Biochemist: The target is a UspA stress protein from Alphaproteobacteria: MYHRILVALSLEHGISERALETARALAAEGASIRAVHVIEPPNPAVRAYLDADLVAKARADAEARLRARVADAPGVEPVLLSGHSSRALTEYATDMGIDLIIVGSHRPGLSDYFLGTTAARVVRHAPCTVMVLR

The starting design is a 64-residue minibinder: MKIEVKIVPGHYYDDKGKKVPGYNVIVNISADGKEIAEVVQKAATKEVAEEVKKALEELFKKKQ

Co-folded model of the target and the binder:
């Protein structure tokens, strides 16, 4: 069983319920479960058109959506990170002593052909056990 | 539900980002002929990988 579980969530897909159920099934007594979303930086070509107010609003919206996604999941802590998705997730996992990372495939129904880039990099670089949900 | 566990040689990155040799213990979980999950746990030695394999087999067999 696992004691410190990180669930990587996409706010665009509806698999978060299954990922959270899986986390609870693998959780030890008293385990912590964190639902983590990563906001990736805009590419340089787009950055020139953004002001600070729009960036702040986008972050606040993402945080609100993350909190709403876990509102019915008691004991799950929402965590919003900034940076490159796989790097942010694996560094956070190291820093927080995470012993299980749960990530989803980006291509449902096509997972037999390839793993999404973020999930593949998390598997390669994570400091702990990784579960990839298809 | 079908559970398959294997050990393959591999590498992982330590807490400083350095690539070190090791083993991957891989659990493939299938239902209705379709893969639904893959679990990867890293081990530094083959002896540890074998113990991890036994533990993961027992863990996921209990969840069937």
């Amino acid at each position: 069983m696992y004691h410190r579980i990180l669930v990587a969530l996409s706010l665009e897909h509806g698999i978060s319920e299954r990922a959270l159920e899986t986390a609870r099934a693998l959780a030890a007594e008293g385990a912590s479960i964190r639902a983590v979303h990563v906001i990736e930086p805009p590419n340089p070509a787009v950055r020139a058109y953004l002001d600070a107010d729009l960036v702040a609003k986008a972050r606040a919206d993402a945080e609100a959506r993350l909190r709403a996604r876990v509102a019915d999941a008691p004991g799950v802590e929402p965590v919003l990170l900034s940076g490159h998705s796989s790097r942010a997730l694996t560094e956070y996992a190291t820093d927080m002593g995470i012993d299980l990372i749960i990530v989803g495939s980006h291509r449902p129904g096509l997972s037999d052909y390839f793993l999404g880039t973020t999930a593949a990099r998390v598997v390669r670089h994570a400091p702990c056990t990784v579960m990839v949900l298809r | 539900m079908k559970i398959e566990v294997k050990i393959v040689p591999g590498h992982y990155y330590d807490d400083k980002g350095k690539k070190v040799p090791g083993y991957n213990v891989i659990v493939n979980i299938s239902a209705d002929g379709k893969e639904i999950a893959e679990v990867v746990q890293k081990a530094a030695t083959k002896e540890v990988a074998e113990e991890v394999k036994k533990a993961l087999e027992e863990l996921f067999k209990k969840k069937q």

How does it sit?

Structural biologist: It has no placement on the target that can be trusted. Every structure and outcome here is a computer prediction, untested by experiment.

Biochemist: What does A37F do, in the binder's third strand?

Structural biologist: It is expected to hurt. Neither the alanine nor the phenylalanine version docks convincingly, so contacts cannot explain why. The starting design remains the parent.

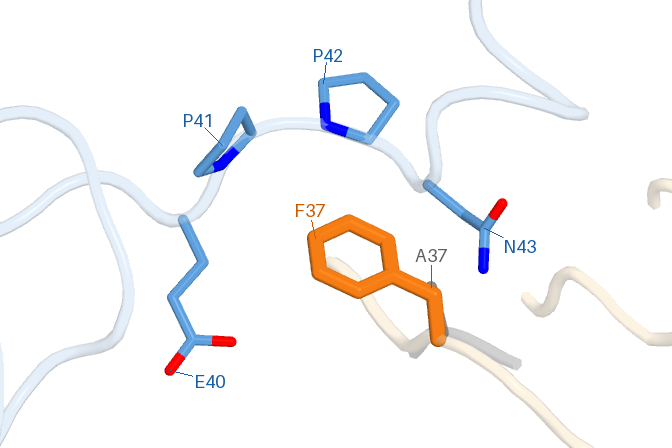
A37F, with the old binder laid onto the new pose, showing the old side chain in gray, the new in orange and target E40, P41, P42 and N43 in blue. The close-ups each come from a single predicted structure, whose polar contacts are dashed; the text counts only contacts that most of the models share.

Biochemist: And Y13I, in the first strand?

Structural biologist: That is predicted to bind better and becomes the parent. A credible pose appears, with the binder's third strand alongside a target strand. I13 itself only grazes target R124 and H125, hardly enough to explain the gain.

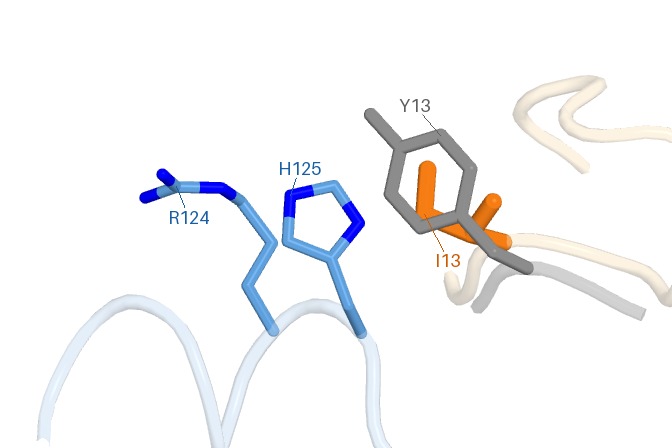
Y13I with target R124 and H125.

Biochemist: What about E38P, in the third strand?

Structural biologist: A large predicted loss. Binder E38 makes a backbone-to-backbone hydrogen bond with target V132 and a salt bridge with R134. With proline, the docking becomes uncertain. Proline has no amide hydrogen and fits strands poorly, so it probably disrupts the pairing.

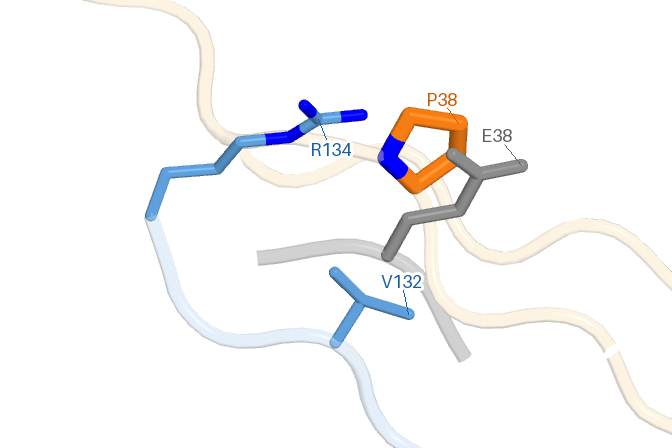
E38P overlaid on the parent's pose, with target V132 and R134.

Biochemist: Next door, A37M?

Structural biologist: It scores far below the parent. The alanine lightly touches target M131 through R134, while the methionine variant has no reliable placement. There may be too little room for a long side chain where the strands meet.

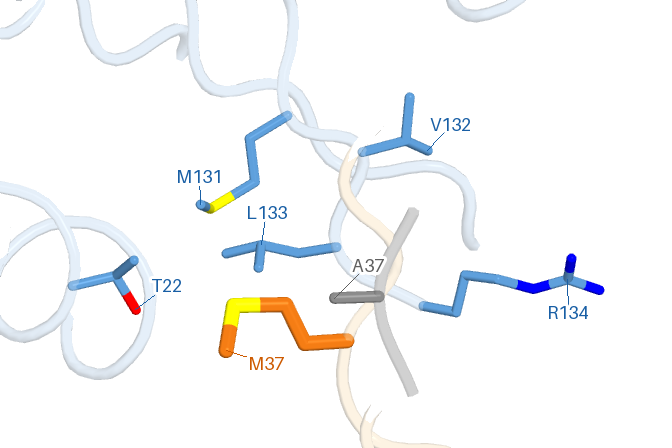
A37M with target T22 and M131 through R134.

Biochemist: How does E35L fare, earlier in that strand?

Structural biologist: It is predicted to strengthen binding greatly, and it carries forward. The glutamate forms a salt bridge with target R134, whereas leucine packs against that arginine. Arginine has a hydrocarbon stem, and covering it may be worth more than an exposed charge pair competing with water.

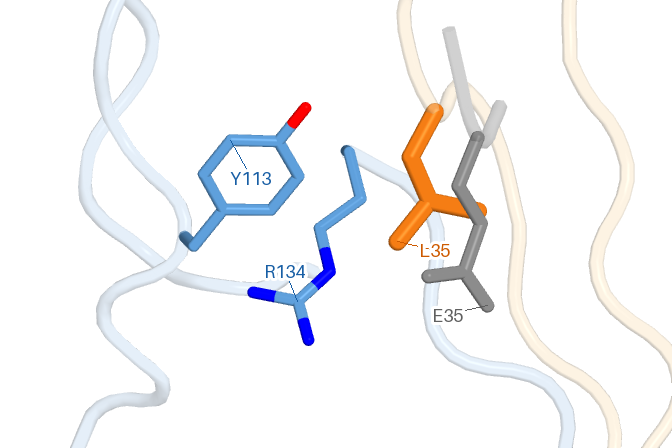
E35L with target Y113 and R134.

Biochemist: Then K34Q/V39R/K42E, all in the third strand?

Structural biologist: Together they are expected to hurt badly, and the pose becomes unreliable. In the parent, binder K34 has no lasting contact, V39 rests against target M131, and K42 hydrogen-bonds to the backbone of target V123, R124 and A126. Putting a charge against methionine or reversing the lysine's charge could each be costly, but this round cannot separate them.

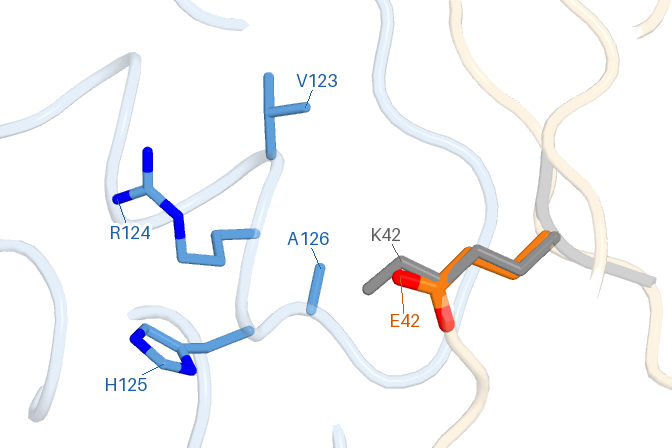
K42E overlaid on the parent's pose, with target V123 through A126.

Biochemist: In the binder's helix, what does L56Y/F60L/K63E do?

Structural biologist: It is predicted to bind much worse, with no clear docking. The parent's L56 brushes target Y2, F60 packs against target L26, and K63 hydrogen-bonds to the backbone of target A25. The edits may spoil the helix's fit, though none can be blamed individually.

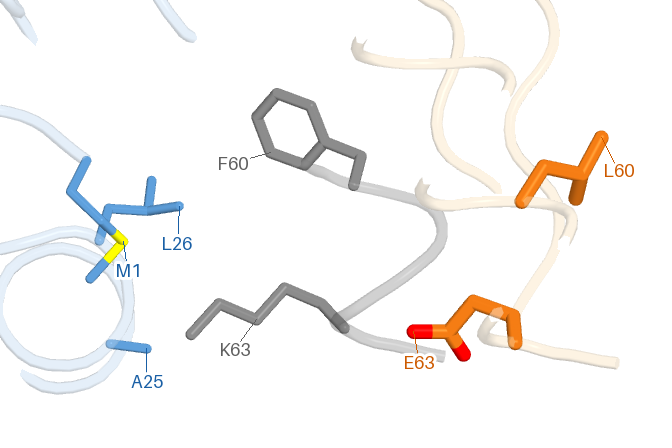
K63E and F60L overlaid on the parent's pose, with target M1, A25 and L26.

Biochemist: And K42G by itself?

Structural biologist: That scores far below the parent and leaves the placement in doubt. Glycine has no side chain to reach target V123, R124 and A126. They lie where a target helix ends, and the lysine's positive tip probably suits the free backbone carbonyls there. Glycine may also loosen the binder's strand.

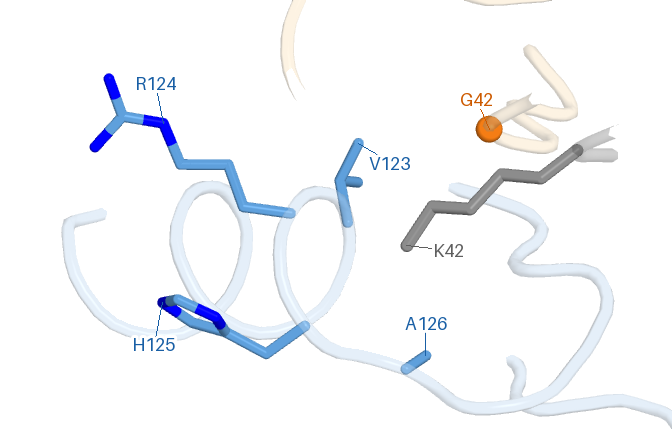
K42G with target V123 through A126.

Biochemist: What happens with K34L/A37S/E38Q?

Structural biologist: Predicted binding weakens sharply, and no dependable pose remains. Binder K34 has no regular partner, but A37 and E38 lie along target M131 through R134. Serine adds polarity there and glutamine cannot form the salt bridge with R134, yet the cause stays unresolved.

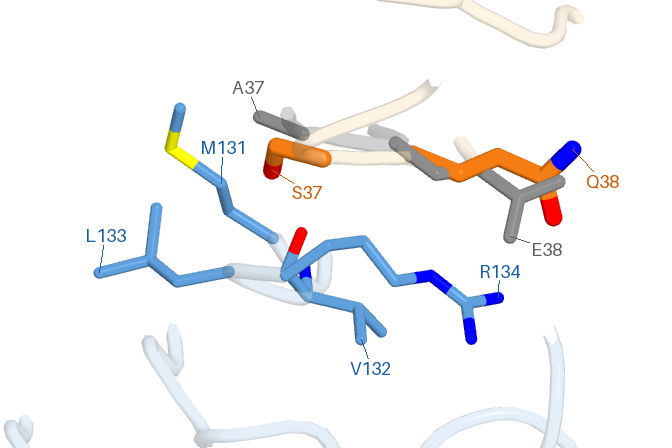
E38Q and A37S overlaid on the parent's pose, with target M131 through R134.

Biochemist: How about K34R alone?

Structural biologist: It scores about level with the parent, which stays. Neither lysine nor arginine makes a persistent contact with the target, and the charge is conserved.

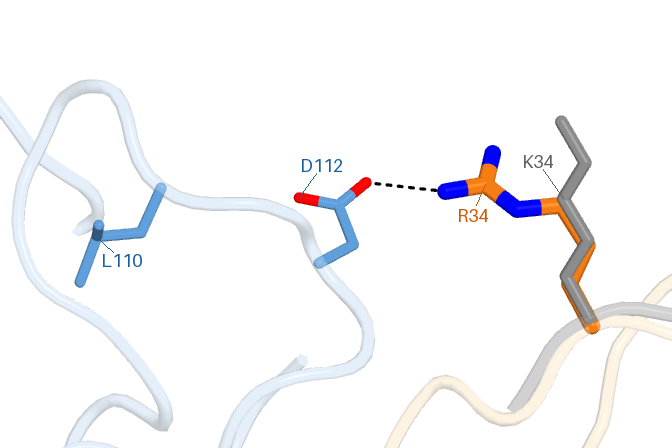
K34R with target L110 and D112.

Biochemist: And K63R, at the end of the binder's helix?

Structural biologist: Predicted binding is essentially unchanged, so the parent stands. Arginine keeps the hydrogen bond to the backbone of target A25 and adds packing against target M1 and L26. Extra contacts do not necessarily bring a gain.

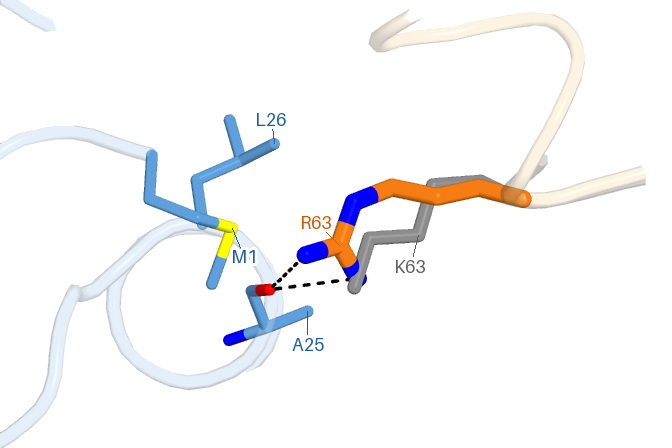
K63R with target M1, A25 and L26.

Biochemist: What of E38M/K42N/L59R, across strand and helix?

Structural biologist: The set is expected to hurt severely, and the binder loses its defined position. It gives up the salt bridge from binder E38 to target R134, shortens K42, and puts a charge where L59 packs against target Y2. Losing the lysine could be enough, judging from K42G, but the others may contribute.

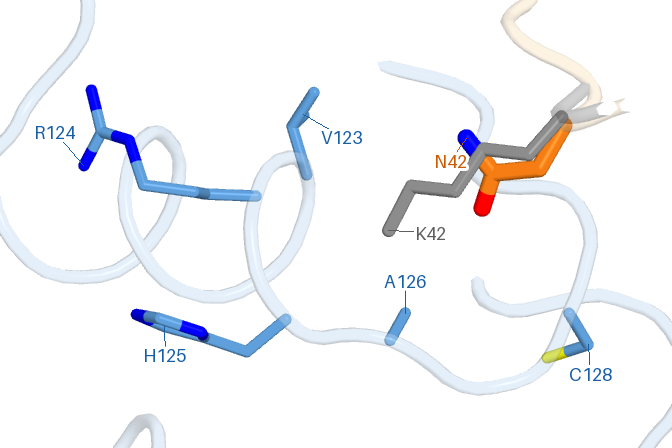
K42N overlaid on the parent's pose, with target V123 through A126 and C128.

Biochemist: Back in the helix, K63L?

Structural biologist: Neither a predicted gain nor a loss, and it is not kept. Leucine gives up the hydrogen bond to target A25 and packs against target L26. With lysine, arginine and leucine all comparable, that bond looks replaceable.

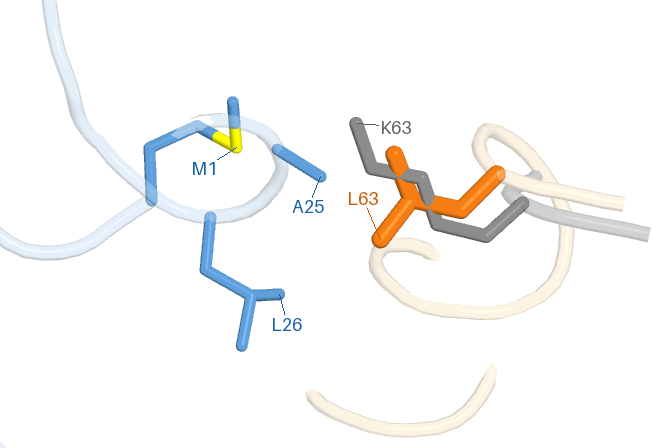
K63L with target M1, A25 and L26.

Biochemist: What does I29V/E38W/L59Y do, with position 29 in the second strand?

Structural biologist: It is predicted to bind far worse, without a trustworthy pose. In the parent, I29 just reaches target M131, E38 pairs with target V132 and R134, and L59 lies against target Y2. Two large aromatic side chains may crowd the interface, though neither is tested alone.

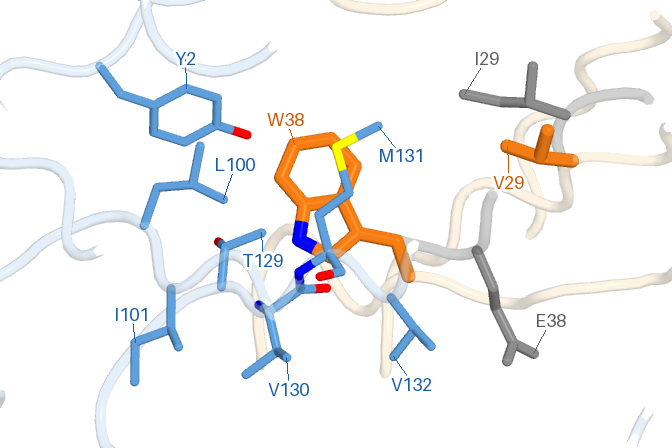
E38W and I29V overlaid on the parent's pose, with target Y2, L100, I101 and T129 through V132.

Biochemist: And I29L/E38T/E47R, spanning two strands and the helix?

Structural biologist: That is expected to help and becomes the parent. Binder L29 skims target M131 as isoleucine does, and position 47 has no stable target contact either way. T38 keeps the backbone bond with target V132 but loses the salt bridge to R134, so that bridge is dispensable here. Elsewhere, binder K19 gains a hydrogen bond to target H125, and A37 now packs against target M131. Threonine's preference for strands may improve the pairing, but the credit belongs to the set.

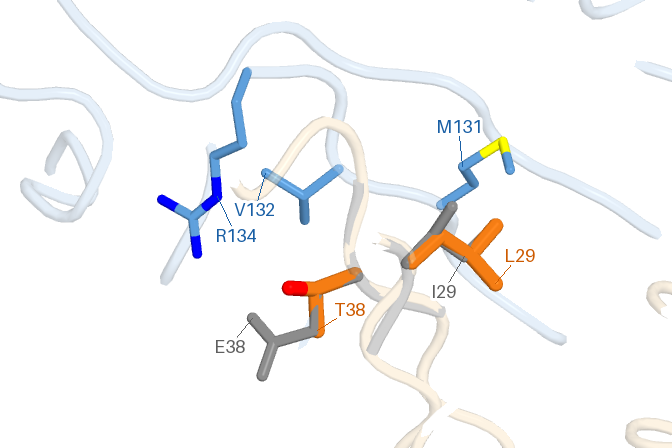
E38T and I29L with target M131, V132 and R134.

Biochemist: What about K18E/K19E/K62A, in the second strand and helix?

Structural biologist: It scores much the same as the parent and is not adopted. Binder positions 18 and 62 make no consistent target contact before or after. Position 19 trades its hydrogen bond with target H125 for a salt bridge with R124, perhaps an even exchange.

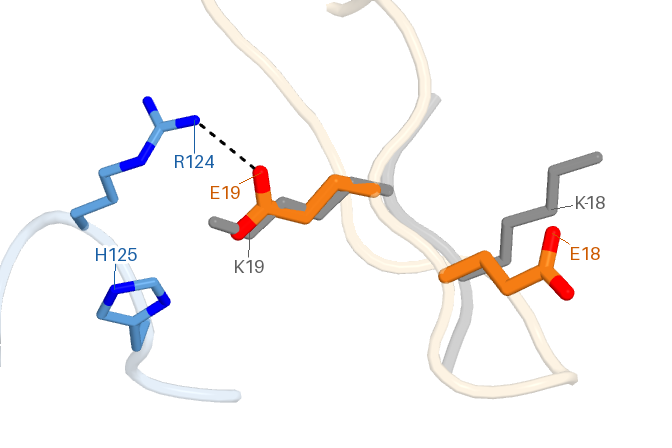
K19E and K18E with target R124 and H125.

Biochemist: Which design comes out best overall?

Structural biologist: The one carrying Y13I/I29L/E35L/E38T/E47R, which is predicted to bind far better than the start and has a confidently modelled interface: MKIEVKIVPGHYIDDKGKKVPGYNVIVNLSADGKLIATVVQKAATKRVAEEVKKALEELFKKKQ

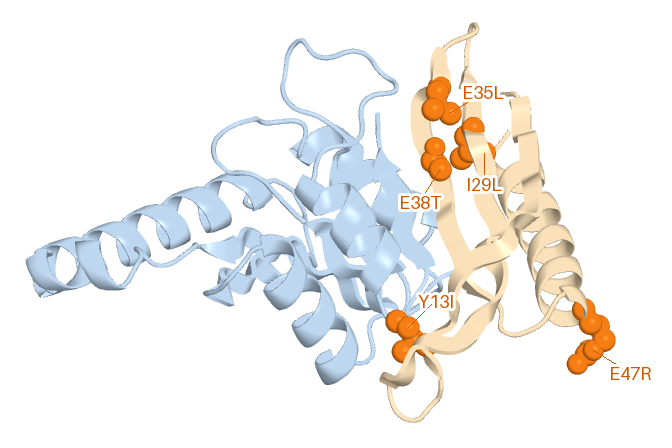
The whole final complex, with the target in pale blue, the binder in pale orange and side chains that differ from the start as orange spheres.

Biochemist: So what does this target want from a binder?

Structural biologist: The predictions favor a strand that extends the target's sheet. Binder I36, T38 and V40 pair backbone to backbone with target R134, V132 and V130, and I36 also hydrogen-bonds to target R18. Along that strand, they favor leucine at 35 against target R134, a small alanine at 37 and valine at 39 against M131, and strand-compatible threonine at 38. Binder V40 packs against target V123, while Q41 both packs against and hydrogen-bonds to T129. Lysine at 42, reaching the backbone of target V123, R124 and A126, appears especially important.

The binder's helix adds hydrophobic support, with L59 on target Y2 and F60 now on target M131. Binder K63 meets target M1 and A25, but that position tolerates arginine or leucine, and position 19 appears to accept either charge.

The predictions argue against bulk at binder position 37, proline in the pairing strand and removing the lysine at 42. Charges at 39 or 59 and a large aromatic at 38 also look risky, although that evidence comes only from combined edits.